# Tuning a helical minibinder against a sensor histidine kinase

The target is a sensor histidine kinase from *Polaribacter* sp. MSW5, possibly just one domain of it. The site is a face of beta strands and adjoining loops, with a mix of nonpolar and charged side chains.

Target sequence: MNKSEISVEDLHARILSFTEKAKIAVTSTQFKVEYNIDKNSSFSSLIGMNVFRVIQEAINNAIKYAEAKNITIQLSKVATNFTATIIDDGIGFENDKIDFGNGLSNMKKRMNSVNGFLEIDSKKKKGTKIILKVSLKNTANDV

Starting minibinder, 65 residues: NMTFEEFEKEFEKELKKAKKKVKESGSSSVVIAMFEKFLPIIARAYNAGIINDEQADRFIDEISQ

Predicted complex (target, then binder):
Amino acid sequence: MNKSEISVEDLHARILSFTEKAKIAVTSTQFKVEYNIDKNSSFSSLIGMNVFRVIQEAINNAIKYAEAKNITIQLSKVATNFTATIIDDGIGFENDKIDFGNGLSNMKKRMNSVNGFLEIDSKKKKGTKIILKVSLKNTANDV
Amino acid sequence: NMTFEEFEKEFEKELKKAKKKVKESGSSSVVIAMFEKFLPIIARAYNAGIINDEQADRFIDEISQ
């Protein structure tokens, strides 16, 4: 029923499903999902769901607030680190405005709760880039 | 072909140079710029066997600073 782990492949599939639904709703926006992970890997359910919710919120912000024409999501894993990058070419915002009601503070809190990392770079008329990183070490079995 | 020691020496040199350049420009997040430039480099070295898990994790932590 409920899994204790979520595979990175399952996360990828959830992101694809979410972007396909979004594509139907916002036909003027192009989505590109890049997946560069060559090993079977998994998150704990807690880590995986928090990562997914942050990615989902970043995509929603790019759609709802940035008026982006292109949104790129990049998923990669190197050694024990999973990294996701969400890039849009939308209107952007000044970096000194941490939360415009688009949940940036909550995204940072989610990543902190899993000992992860979140960085946001945005500038007016330059779009927004969000990088998150989390270690998969916490999915190692405690024997 | 490249050894770990050769990779490490060049990586640290290029990282320091790149951080300084982006910091002086003030035009973007230093951390995001380092991820964009160096994460693919770390990944290639890792996949080529030049660096192991622990070394790759260390370089990734370093670009997160």

The binder's helix 2 lies across the strands, reaching target residues F117, E119, K129 and I131, while helix 3 meets the target's V78 to N81 stretch and K133. All structures and binding effects described here are computed predictions, not measurements. Each trial modifies the baseline, the best design so far.

## Trial 1: I32V and I60W

Binder I32, on helix 2, nestles among target E119, I120, D121, K129 and I131, while I60, on helix 3, rests on target V78, N81 and K133. With I32V and I60W, predicted affinity falls.

Valine no longer reaches target I120, and tryptophan trades target V78 for T83. Binder S28 also takes over from S29 in hydrogen bonding to target E119. Either substitution may loosen the fit, and neither is kept.

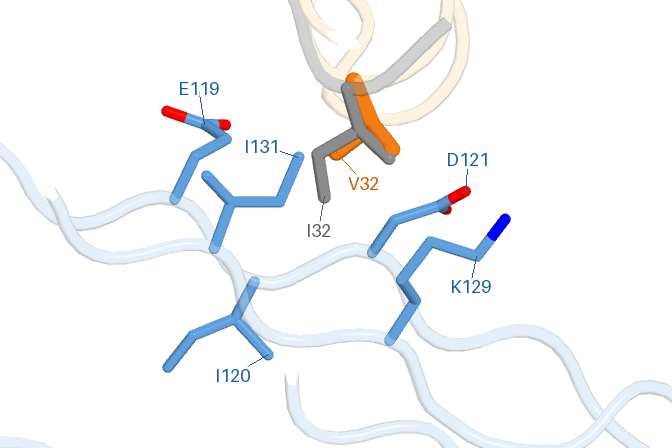
I32V beside target E119, I120, D121, K129 and I131, with the old side chain gray, the new one orange and target residues blue. The close-ups each come from a single predicted structure, whose polar contacts are dashed; only those that persist from model to model count as bonds in the text.

## Trial 2: V31Y and I32D

V31Y enlarges a helix 2 residue touching target F117 and E119, and I32D puts a charge where isoleucine meets target I120 and I131. The design ranks far lower.

It cannot be placed reliably on the target. Aspartate may be repelled by target E119 and D121, though the tyrosine's bulk could also contribute.

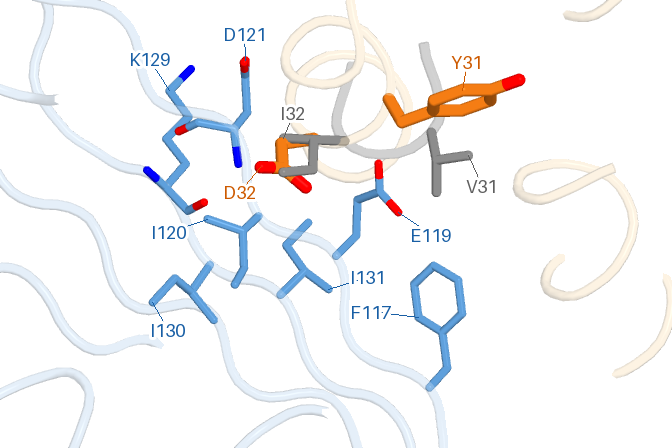
I32D and V31Y overlaid on the baseline pose, near target F117, E119, D121 and I131.

## Trial 3: I32F, A56F and I60S

I32F brings a ring to the contact with target I131, A56F enlarges a helix 3 residue that only grazes target V78 and A79, and I60S shrinks one resting on target V78. Predicted binding is much weaker.

No clear binding arrangement emerges. The rings may crowd the interface, while serine gives up nonpolar surface.

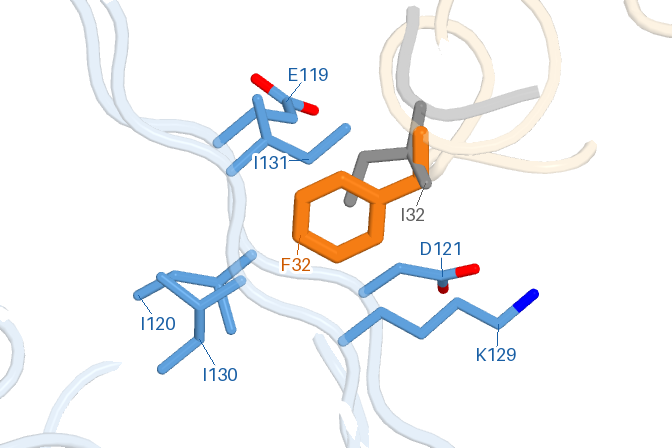
I32F overlaid on the baseline pose, among target E119, D121, K129 and I131.

## Trial 4: S29N, F35M and D53W

On helix 2, S29 hydrogen bonds to target E119 and D121, and F35 lies against target F117, I131 and K133. On helix 3, D53 touches target A79. After S29N, F35M and D53W, predicted affinity falls sharply.

The binder's position becomes uncertain. Losing the flat ring at 35 is a plausible cause, but its effect is not isolated.

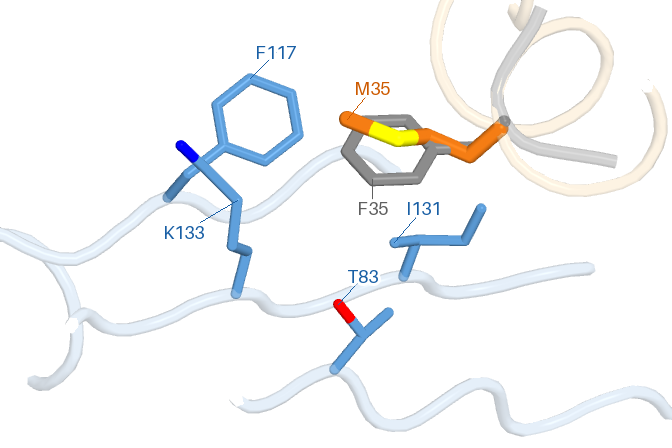
F35M overlaid on the baseline pose, with target T83, F117, I131 and K133.

## Trial 5: Y46A, D53M and I60P

Y46A removes a helix 2 ring from target V78 and A79, D53M changes another contact with A79, and I60P replaces the isoleucine beside target N81. This variant ranks far lower.

It has no dependable placement. Proline lacks a backbone amide hydrogen and may disrupt helix 3, compounding any packing lost with the tyrosine.

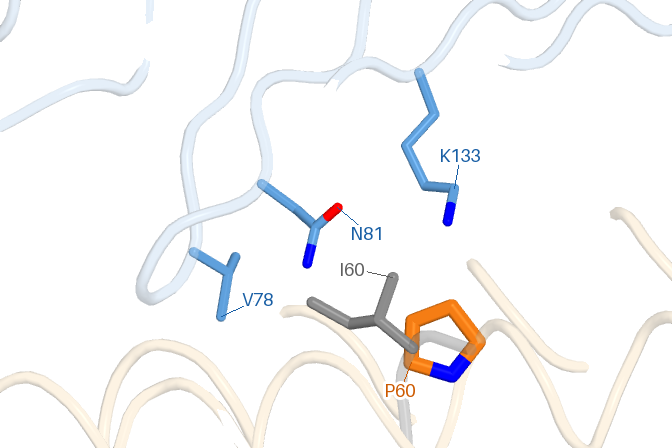
I60P overlaid on the baseline pose, with target V78, N81 and K133.

## Trial 6: E36Y and A56W

Binder E36, on helix 2, forms a salt bridge with target K129, and binder A56 skims target V78 and A79. With E36Y and A56W, predicted affinity is much lower.

The modelled complex is too uncertain to read. Tyrosine gives up the negative charge, and tryptophan may not fit in alanine's space.

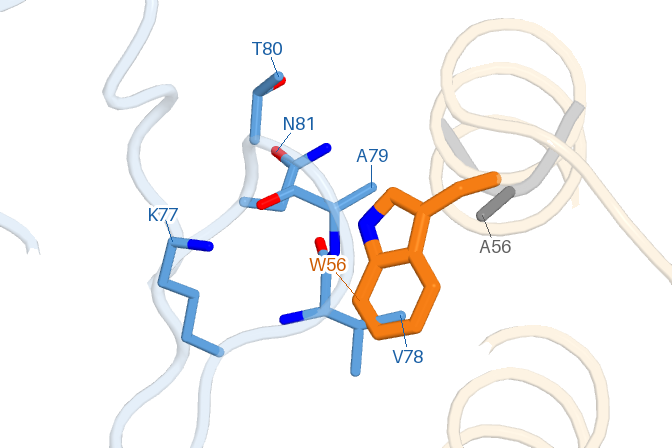
A56W overlaid on the baseline pose, beside target K77 through N81.

## Trial 7: V31L and D57Q

V31L lengthens the side chain against target F117 and E119. D57Q replaces a helix 3 aspartate that hydrogen bonds to target N81 and to both the side chain and backbone of target T80. Predicted binding is far weaker.

The binder finds no well-defined position. Glutamine may be too long for the loop's hydrogen bonds, although leucine could share the blame.

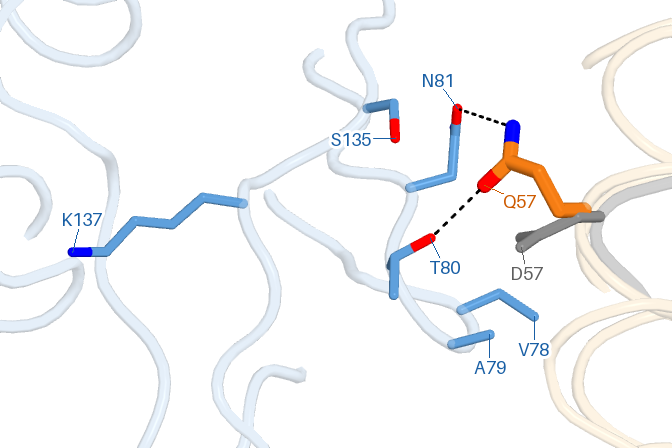
D57Q beside target T80, N81, S135 and K137.

## Trial 8: N47I, D57E and I60V

N47I alters a helix 2 residue with no lasting target contact, D57E lengthens the partner of target T80 and N81, and I60V trims the contact with target V78. Predicted affinity falls steeply.

Glutamate gains a salt bridge to target K137 and still bonds to T80, but loses N81 and the T80 backbone. Valine keeps the same neighbors, and binder S28 again replaces S29 at target E119. The new salt bridge may be poor compensation for the lost hydrogen bonds.

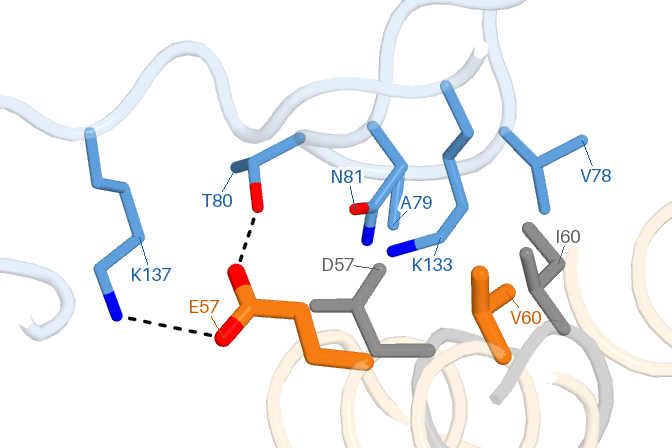
D57E and I60V with target V78, T80, N81, K133 and K137.

## Trial 9: E36D and D57T

E36D shortens the acid paired with target K129, and D57T puts a hydroxyl where aspartate bonds to target T80 and N81. Predicted affinity is about unchanged, so the starting design remains the baseline.

The salt bridge survives, and threonine bonds to target N81 but not T80. Binder S29 loses its backbone bond to target D121, and binder F35 loses contact with target K133. Compact size may matter more than charge at 57.

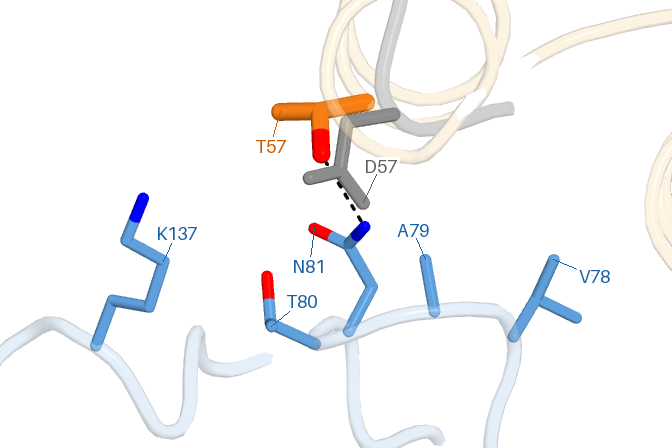
D57T beside target A79, T80, N81 and K137.

## Trial 10: S29A and V30A

S29A removes the hydroxyl bonded to target E119, and V30A trims a helix 2 neighbor with no persistent target contact. Predicted affinity rises, and both substitutions enter the baseline.

Binder A29 only brushes target D121, while binder S28 bonds to target E119 and the I120 backbone. Alanine favors helices and may help seat this end of helix 2. The handover to S28 also occurs in trials 1 and 8, so it does not guarantee a gain.

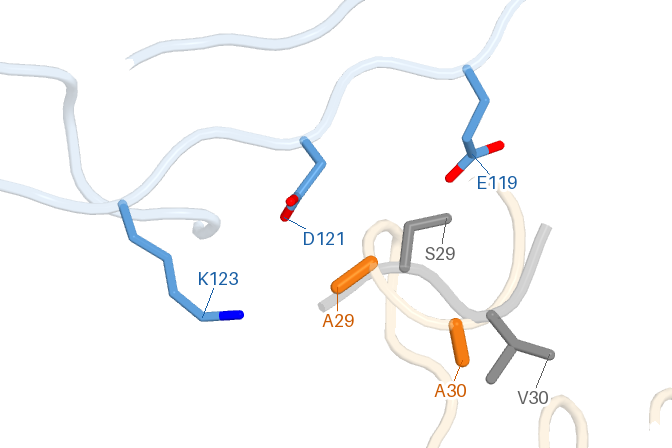
S29A and V30A near target E119, D121 and K123.

## Trial 11: E12M, Y46H and D61N

E12M lies on helix 1, off the interface. Y46H changes the ring on target V78 and A79, and D61N neutralizes helix 3's salt bridge partner for target K133. The design ranks about the same and is not kept.

Histidine touches only target V78, and asparagine hydrogen bonds to K133. These related side chains seem to preserve enough of the old interactions.

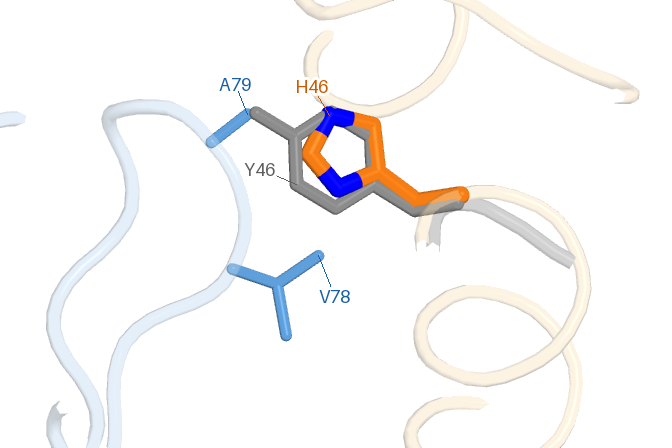
Y46H beside target V78 and A79.

## Trial 12: N1S and V31T

N1S changes the binder's first residue, outside the interface, and V31T adds polarity against target F117 and E119. Predicted binding holds roughly steady, and the baseline stays.

Threonine keeps target E119 but loses F117, suggesting that this particular contact contributes little.

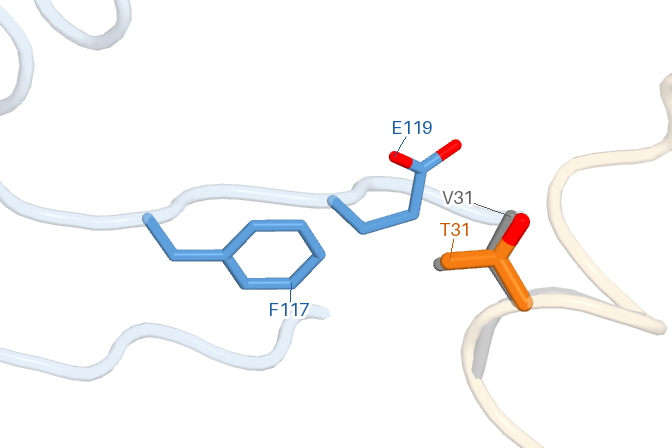
V31T beside target F117 and E119.

## Trial 13: K17E, P40A and Y46H

K17E on helix 1 and P40A on helix 2 change residues without stable target contacts, while Y46H again replaces the ring on target V78 and A79. Predicted binding is stronger, and all three are carried forward.

Histidine now touches target A79. Binder E36 reaches target I131, binder A43 regains target V78, and binder S64 hydrogen bonds to target K133. Removing proline may let helix 2 sit more evenly, but no trial tests P40A alone.

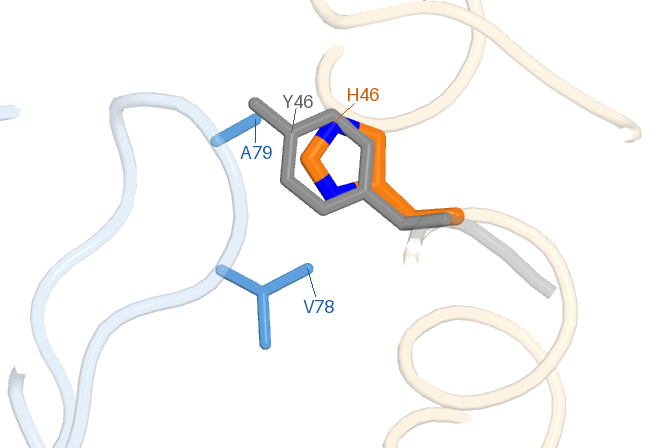
Y46H with target V78 and A79.

## Trial 14: I32L and E36Q

I32L moves the branch point of the side chain touching target I120 and I131, and E36Q removes the charge facing target K129. Predicted affinity is lower, so both are dropped.

Leucine loses target I120, as valine does in trial 1. Glutamine keeps target I131 but offers K129 only a hydrogen bond. Altered shape, lost charge or both could be responsible.

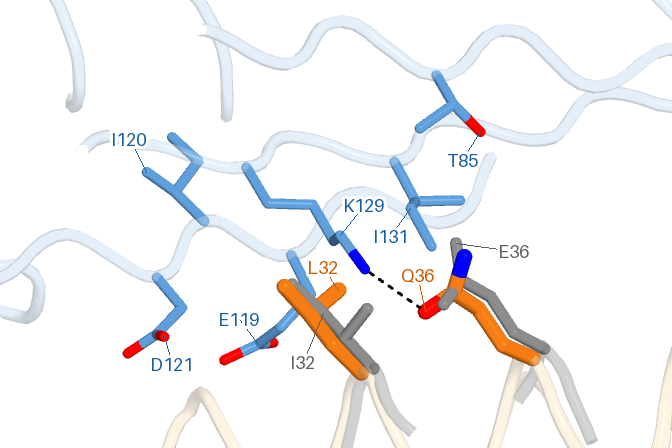
I32L and E36Q among target E119, I120, D121, K129 and I131.

## Trial 15: E14D and V31T

E14D shortens a helix 1 acid outside the interface, and V31T revisits the contact with target F117 and E119. Predicted affinity barely moves, and neither is adopted.

Threonine again touches only target E119, supporting the idea that a valine-shaped side chain suffices here.

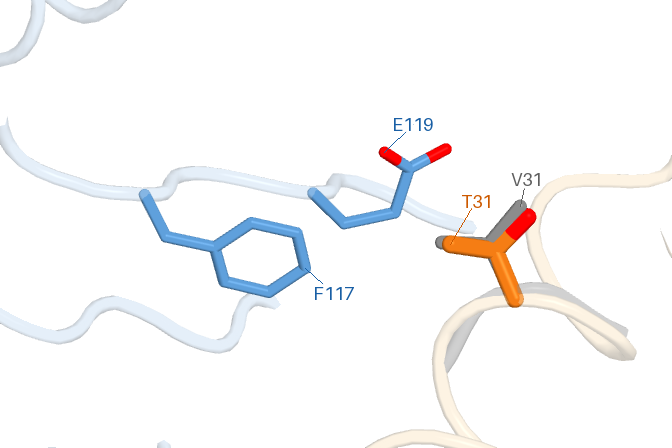
V31T with target F117 and E119.

## Trial 16: I32W and E36D

I32W puts a large ring where isoleucine meets target I120 and I131, and E36D shortens the partner of target K129. The variant ranks far lower.

Its placement on the target is unresolved. Since E36D is tolerated in trial 9, albeit in a different background, crowding by tryptophan is the likelier cause.

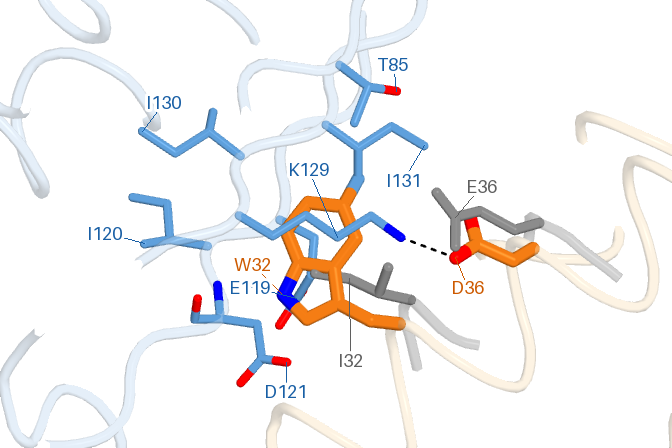
I32W and E36D overlaid on the baseline pose, near target E119, D121, K129 and I131.

## What this target wants from a binder

The best design comes from trial 13 and carries K17E, S29A, V30A, P40A and Y46H. It ranks far higher than the start, with a confidently predicted interface.

Final sequence: NMTFEEFEKEFEKELKEAKKKVKESGSSAAVIAMFEKFLAIIARAHNAGIINDEQADRFIDEISQ

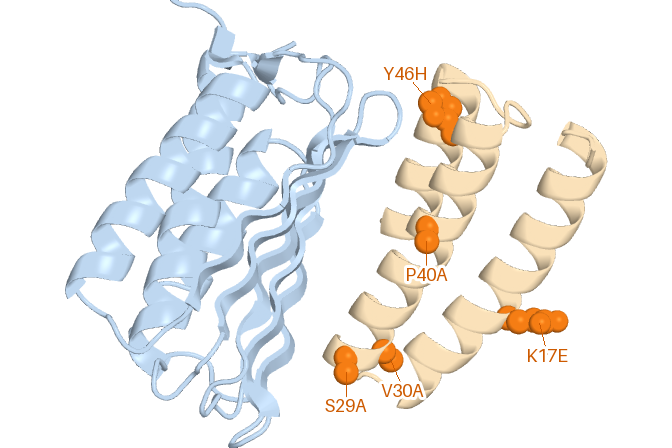
The final complex, with the target pale blue, the binder pale orange and side chains that differ from the start as orange spheres.

The predictions favor a nonpolar core: binder I32 and F35 around target I131, with binder L39, A43 and I60 around target V78. Isoleucine looks best suited to 32 and 60. Every variant replacing either ranks lower, although each carries other substitutions too.

Around that core, the favored design pairs binder E36 with target K129, binder D61 and S64 with target K133, and binder S28 with target E119. Position 57 appears to need a short hydrogen bonding partner for target N81, such as aspartate or threonine. There is latitude for threonine at 31, tyrosine or histidine at 46, and asparagine at 61.

The predictions disfavor variants with large rings at 32 or 56, an acid at 32, longer side chains at 57 or proline at 60. Both gains in predicted affinity include new alanines in helix 2, which suggests keeping the core contacts and refining the helix that presents them.